User: The target is a DUF1643 domain-containing protein from Enterococcus.

Target sequence: MIEKELVTTQTEVWRDPHHTHRYVFKRQWTIKGKEAEEKLAVVITIRPTDTEPFTNDLSMLLIEKNIRQLGFTGFIAVNLFSYTKAKSPRVF

Starting minibinder: MRFKRINKPLKDDKSTIRIPIKDPEFPDKFVRIQRIDGKLYIEIEDENGESVSSSIEVPVGEDVDLEVLVADDLLN

Structure prediction before any mutation:
Amino acid sequence: MIEKELVTTQTEVWRDPHHTHRYVFKRQWTIKGKEAEEKLAVVITIRPTDTEPFTNDLSMLLIEKNIRQLGFTGFIAVNLFSYTKAKSPRVF
Amino acid sequence: MRFKRINKPLKDDKSTIRIPIKDPEFPDKFVRIQRIDGKLYIEIEDENGESVSSSIEVPVGEDVDLEVLVADDLLN
Repeated sequence: MIEKELVTTQTEVWRDPHHTHRYVFKRQWTIKGKEAEEKLAVVITIRPTDTEPFTNDLSMLLIEKNIRQLGFTGFIAVNLFSYTKAKSPRVF
Repeated sequence: MRFKRINKPLKDDKSTIRIPIKDPEFPDKFVRIQRIDGKLYIEIEDENGESVSSSIEVPVGEDVDLEVLVADDLLN
């Protein structure tokens, strides 16, 4: 049996005008026919990921996978040191 | 990636959640999170409650169910 699902996602990214820093990443999803009460996870990270540079979005996808498995309908990821011009960005 | 829950909804009631940072590079630092009037206010503070980071304001609305999740590496 083949099952079809329609998934709608909305993504919002806050970054500096030069696109060198990402402060906020917000993503929410709705599965048609499986609507749930809106429940968002606020995710705080301060460590740089160990993923390749072009996979910063992949790190967010891994976060999303975990958030879905916990039963949330979306998340807001906040990176307080994403602007790396803070006093010790290399310490991460 | 694993998360630990703070086991409480984040209510829009001006209360403040402080989460200790267990990273040796951030001794005696805390993440301060507050939800007021449909916005999240997030920053890092020292042991005296003084901010040592930029403050981030995120609109979230007053009625959405929110929980704070902390990555394991923040707590370890």

Expert: Every structure and binding verdict here comes from computation rather than experiment.

User: Do the binder replacements I44S, P59H and V64A make it stickier to the target?

Expert: No, it is predicted to be about equally sticky, so the parent sequence stays. Serine at binder strand position 44 gives up hydrophobic contact with target L80 and F81. In the loops, H59 leaves target W14 and A64 leaves target L40. New contacts elsewhere, including a salt bridge from binder E25 to target R47, may compensate.

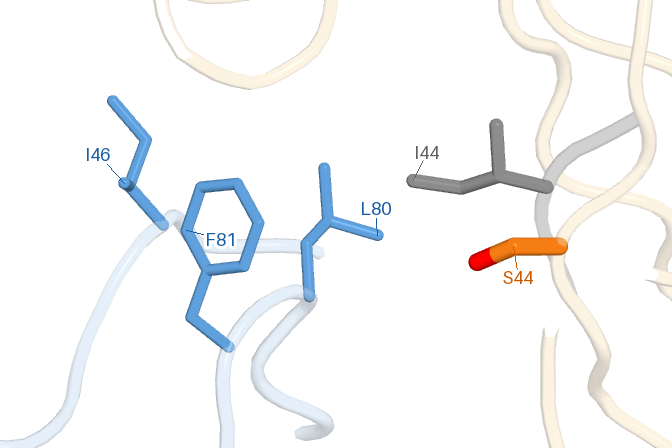
I44S near target I46, L80 and F81, with the old side chain gray, the new one orange and target residues blue. In every panel, a dashed line is a polar contact in that particular model; a bond that most other predictions lack is treated as absent in the text.

User: Is F26Y with E57L and V60R an upgrade?

Expert: No, a large predicted downgrade, and it is dropped. In the parent sequence, these loop positions meet the target's I46, F81 and F92 through F26, and graze its W14 and I76 through E57 and V60. The variant cannot be placed reliably on the target, so there are no new contacts to explain the loss.

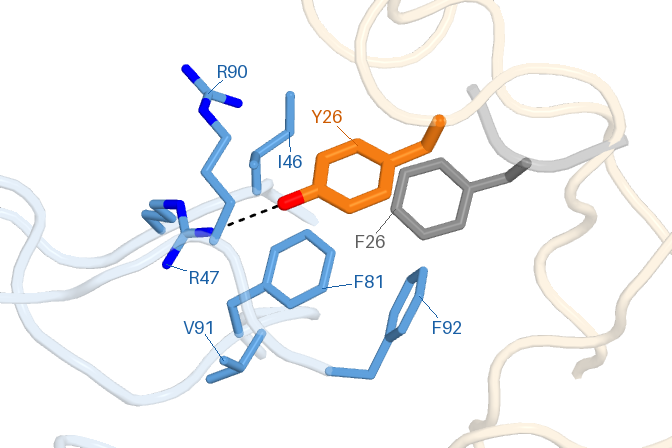
F26Y with target I46, R47, F81, R90, V91 and F92.

User: Would a variant with F26L and S53M outcompete the parent sequence?

Expert: Plausibly not; they look evenly matched in the models, and the parent sequence stays. The smaller L26 keeps target F81 and F92 but loses I46, while loop residue M53 only brushes target L80. Position 26 apparently need not be aromatic.

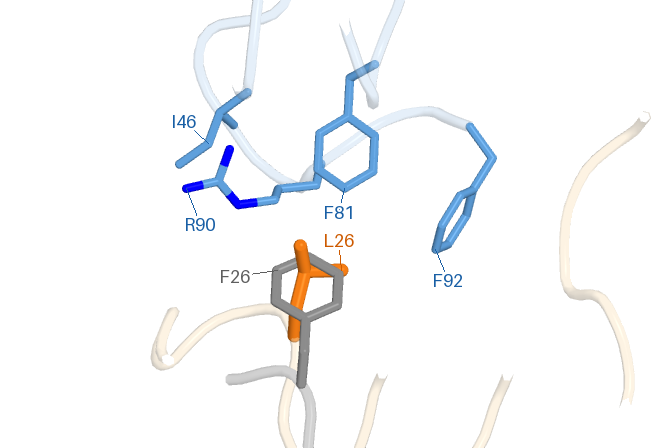
F26L with target I46, F81, R90 and F92.

User: What is the expected effect of I21L, E67D and D73R on binding?

Expert: Essentially none is expected, so none is kept. Loop residue L21 loses target I46, and position 73 stays out of contact. The shorter D67 loses the salt bridge to target K39 but keeps its strand's backbone hydrogen bonds to target L40 and V42, suggesting that the salt bridge is dispensable.

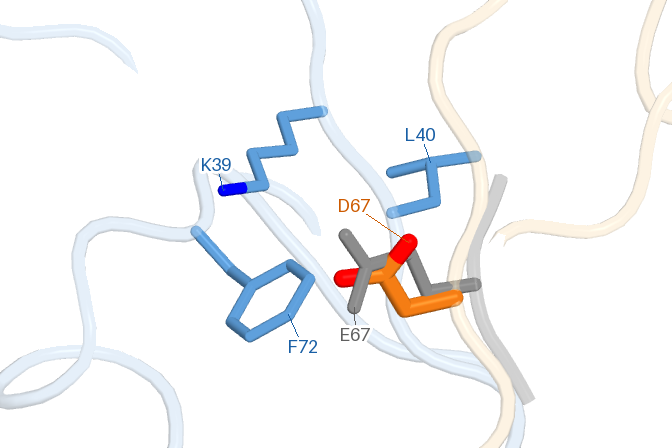
E67D with target K39, L40 and F72.

User: Do V58I and L69F give the target a stronger partner?

Expert: Yes, a stronger one by prediction, and this becomes the parent sequence. Loop residue I58 adds target W14 and I76 to the V24 that valine reached. On the binder's pairing strand, F69 keeps target A41 and F72 and adds V43, I67 and L70. Binder F69 and A71 also gain backbone hydrogen bonds to target I44. Fuller hydrophobic packing and longer strand pairing probably help, though neither replacement is tested alone.

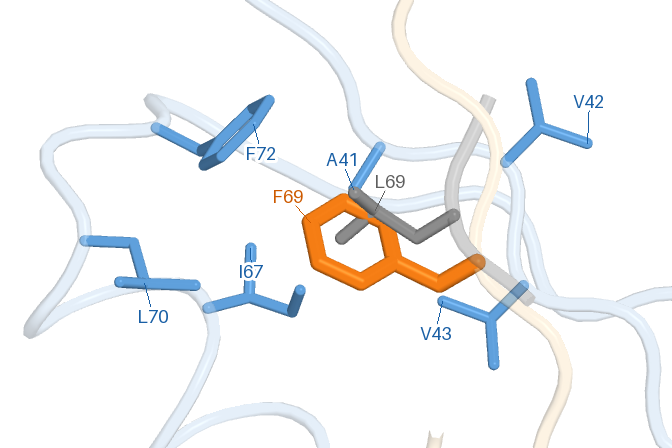
L69F with target A41, V42, V43, I67, L70 and F72.

User: Do I58L and P59A make the binder stick better?

Expert: No, predicted binding is worse, and both are dropped. L58 reaches the same target W14, V24 and I76, but A59 loses proline's contact with W14. Proline against tryptophan is a favorable pairing, yet H59 lost it earlier without a net cost, so leucine's shape or a looser loop may also matter.

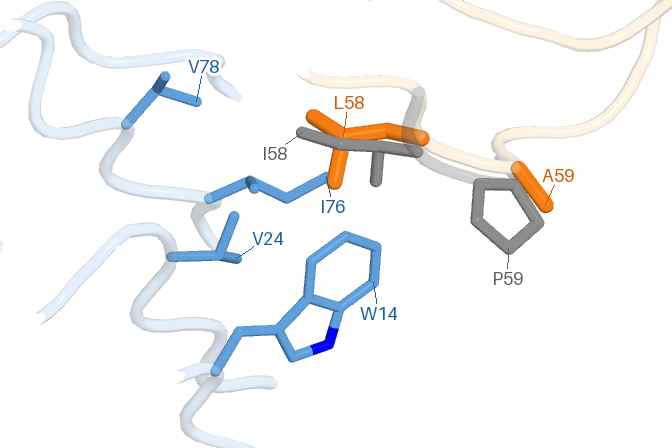
I58L and P59A with target W14, V24, I76 and V78.

User: Do E57L, D65M and A71G make it stickier?

Expert: No, about equally sticky in the prediction, so the parent sequence stands. L57 still grazes target W14, and loop residue M65 keeps aspartate's contact with target K39 and backbone bond to L40. G71 loses target T45 but still bonds to target I44. Backbone bonds need no particular side chain, which may explain the tolerance.

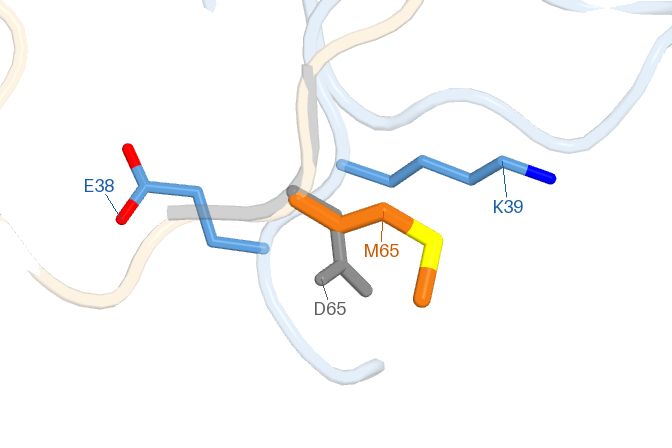
D65M with target E38 and K39.

User: Is V31L with V68I an upgrade?

Expert: No, a steep predicted downgrade, and it is discarded. Both sit in binder strands. L31 adds target I44 to L80, while I68, like valine, only skims target V42 and I44. Elsewhere, binder D23 loses its salt bridge to target R47. The extra bulk might disturb the binder's sheet, but the contacts do not explain so large a drop.

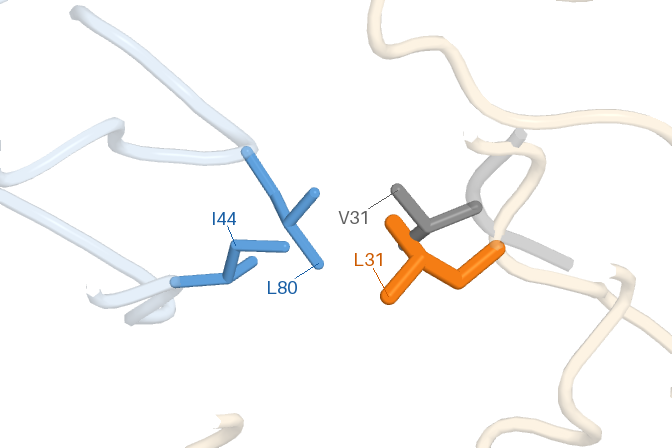
V31L with target I44 and L80.

User: Would F26Y with S51D outcompete the parent sequence?

Expert: Plausibly not; the models rate them evenly, and the parent sequence stays. F26 now lies against target I46 and T84, and tyrosine keeps I46 while hydrogen bonding to T84. Loop position 51 remains off the target. F26Y is tolerated here, so it may not have caused the second round's loss.

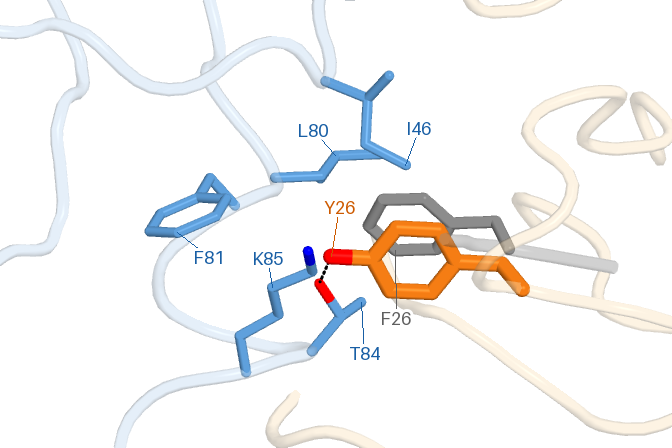
F26Y with target I46, L80, F81, T84 and K85.

User: What should I expect from F26L, G61P and A71D?

Expert: They are expected to enhance binding, and all three enter the parent sequence. L26 trades target I46 and T84 for F81. D71 keeps its backbone bond to target I44 and shifts from T45 to I46. P61, like glycine, makes no lasting contact, but may stiffen its loop. Binder E25 and L74 also gain target F81 and L80, respectively. The credit belongs to the set.

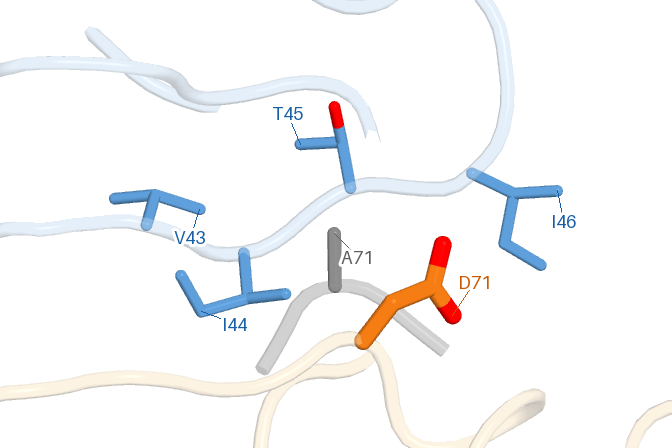
A71D with target V43, I44, T45 and I46.

User: Do F3Y, E25N and F69V give the target a stronger partner?

Expert: No, a weaker one is predicted, so they are dropped. Y3, in the binder's first strand, adds target N66 to V43 and I63. However, the neutral loop residue N25 loses the salt bridge to target R47 and the contact with F81. V69 loses target V43 and L70, and binder positions 69 and 71 both lose their backbone bonds to target I44. Valine is probably too small for this site.

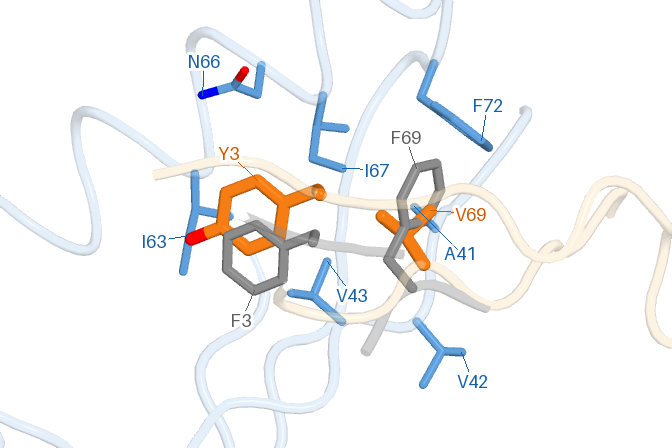
F69V and F3Y with target A41, V42, V43, I63, N66, I67 and F72.

User: Do D23H, I42V and E67D make the binder stick better?

Expert: Yes, predicted binding improves, and this is the new parent sequence. Loop residue H23 lightly touches target I46 as well as F81. Binder strand residue V42 adds target I44 to V78, and D67 again gives up target K39 while keeping its backbone bonds. Binder P61 now meets target E38 and L40, although binder D65 loses its bond to that L40. A subtly better fit is plausible, but no single cause stands out.

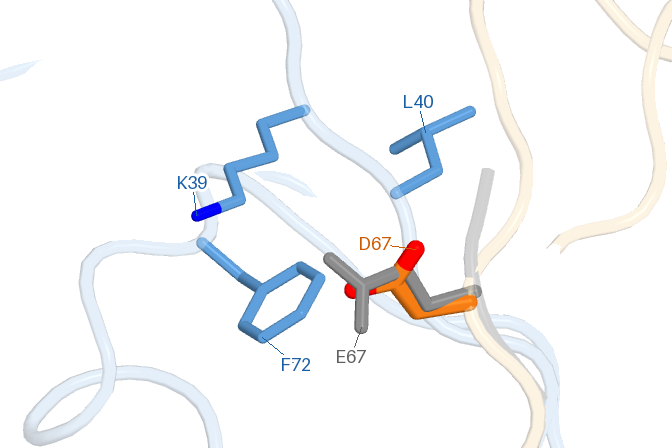
E67D with target K39, L40 and F72.

User: Do V42I, E57K and D73E make it stickier?

Expert: No, the modelled stickiness is about equal, and the parent sequence is kept. Binder I42 holds target V78 but loses I44. K57 grazes target W14 despite the charge reversal, and loop residue E73 rests more fully against target I46. New binder contacts with target V91 and F92 may offset the loss.

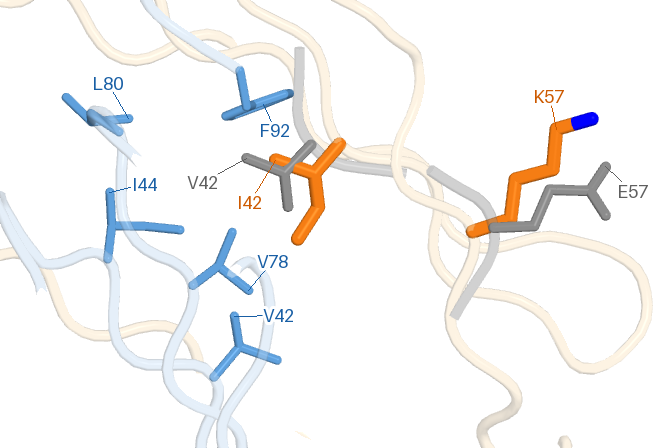
V42I and E57K with target V42, I44, V78, L80 and F92.

User: Is R5S with L40K an upgrade?

Expert: No, a major predicted downgrade, so it goes no further. S5, in the first strand, removes a positive charge near target K39, which ought to be harmless. But lysine at binder strand position 40 loses leucine's contact with target V42, and binder I58 leaves target W14. A charge in this hydrophobic patch is the likelier cause.

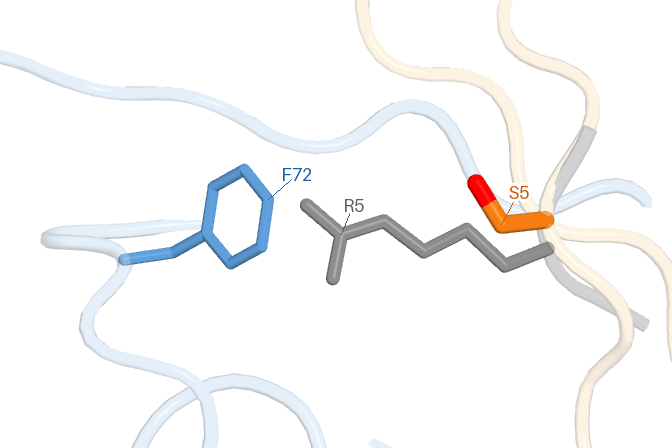
R5S with target F72.

User: Would R5I with L66I outcompete the parent sequence?

Expert: No, the models suggest it would lose, and it is set aside. I5 also removes the like-charge pairing with target K39 and brushes target L70. Loop residue I66 only skims target L40 and V42, where leucine nestled. Branching nearer the backbone may fit poorly here, though binder R5 could have a role that its contacts do not show.

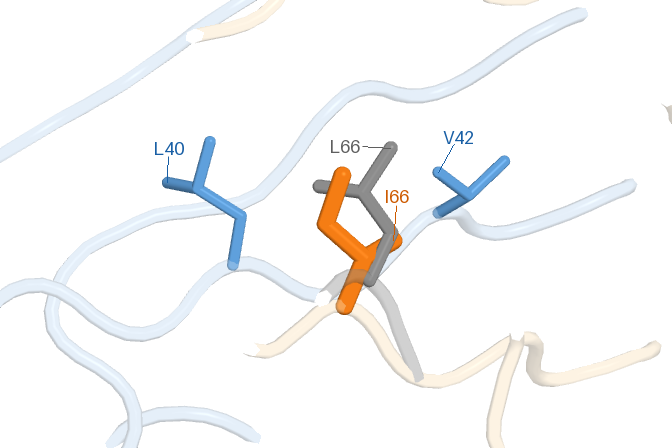
L66I with target L40 and V42.

User: What is the expected effect of L40E and P61Y?

Expert: They are expected to diminish binding sharply, and neither is kept. Binder E40 loses target V42, as lysine did. Y61 trades target E38 and L40 for a hydrogen bond to E12, and binder I58 leaves target W14 and V24. Both charges at binder position 40 accompany large losses, suggesting it needs a hydrophobic side chain, although neither is tested alone.

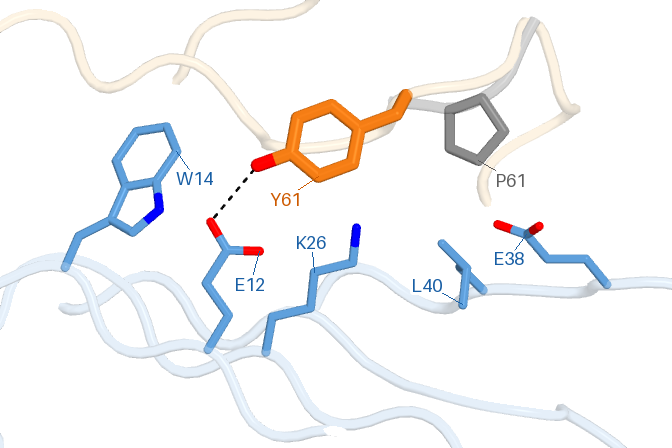
P61Y with target E12, W14, K26, E38 and L40.

User: Do L26D, I56S and F69K give the target a stronger partner?

Expert: No, a far weaker one by prediction, so the parent sequence stays. D26 loses target F81, and loop residue S56 loses a faint contact with target Y23. K69 keeps the backbone bonds and target V43, I67 and F72, but loses A41 and L70. Putting charges where nonpolar side chains were sheltered from water is probably costly.

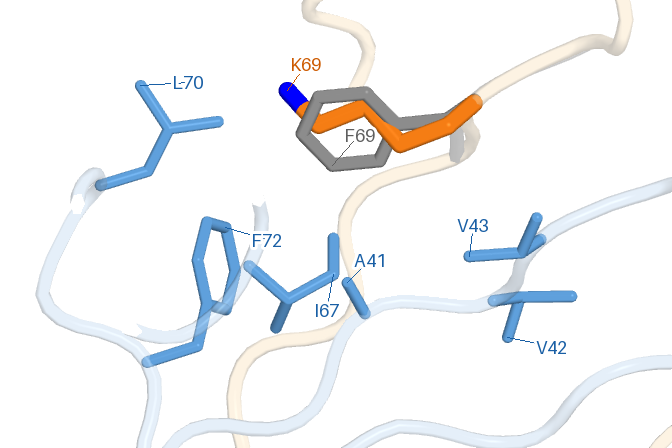
F69K with target A41, V42, V43, I67, L70 and F72.

User: Do F69Y and D71F make the binder stick better?

Expert: No, modelled binding is worse, and both are dropped. Y69 keeps all of phenylalanine's contacts, while F71 keeps its backbone bond but swaps target I46 for T45, S59 and I63. A hydroxyl in nonpolar surroundings or crowding at position 71 could be responsible, but the contacts do not settle it.

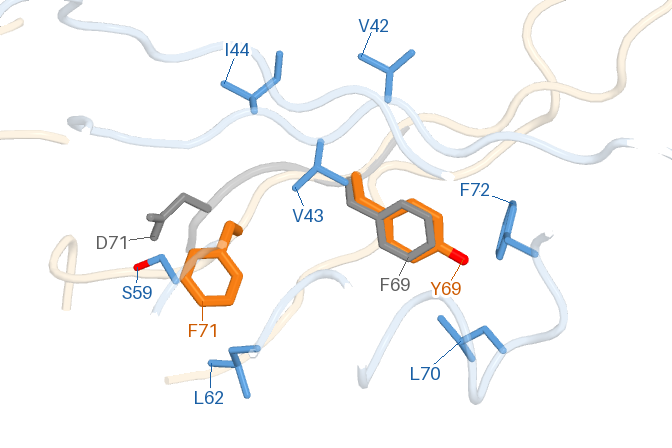
F69Y and D71F with target V42, V43, I44, S59, L62, L70 and F72.

User: Which design comes out best, and what does this target want from a binder?

Expert: The best carries D23H, F26L, I42V, V58I, G61P, E67D, L69F and A71D. It is predicted to bind far better than the start, with a confidently modelled interface.

Final sequence: MRFKRINKPLKDDKSTIRIPIKHPELPDKFVRIQRIDGKLYVEIEDENGESVSSSIEIPVPEDVDLDVFVDDDLLN

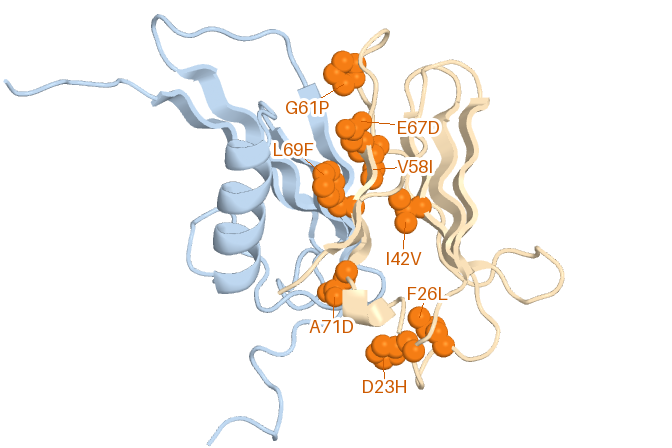
The whole final complex, with the target pale blue, the binder pale orange and side chains that differ from the start as orange spheres.

The predictions favor a binder strand whose positions 67, 69 and 71 pair backbones with target L40, V42 and I44, surrounded by hydrophobic packing. Phenylalanine suits position 69, among target A41, V43, I67, L70 and F72. Aspartate serves at 67 and 71, and a salt bridge to target K39 looks optional.

They also favor leucine at binder positions 40 and 66 against target V42, valine or isoleucine at binder 42 against target V78, and binder I58 and P59 at target W14. Binder position 26 accepts leucine or an aromatic ring, beside E25 and its salt bridge to target R47, while position 57 tolerates varied chemistry.

The models disfavor variants with charges at binder positions 26, 40 or 69, with valine or tyrosine at 69, with isoleucine at 66, or with added bulk at 31 and 68. Since replacements always come in groups, each of these single-position preferences remains an inference.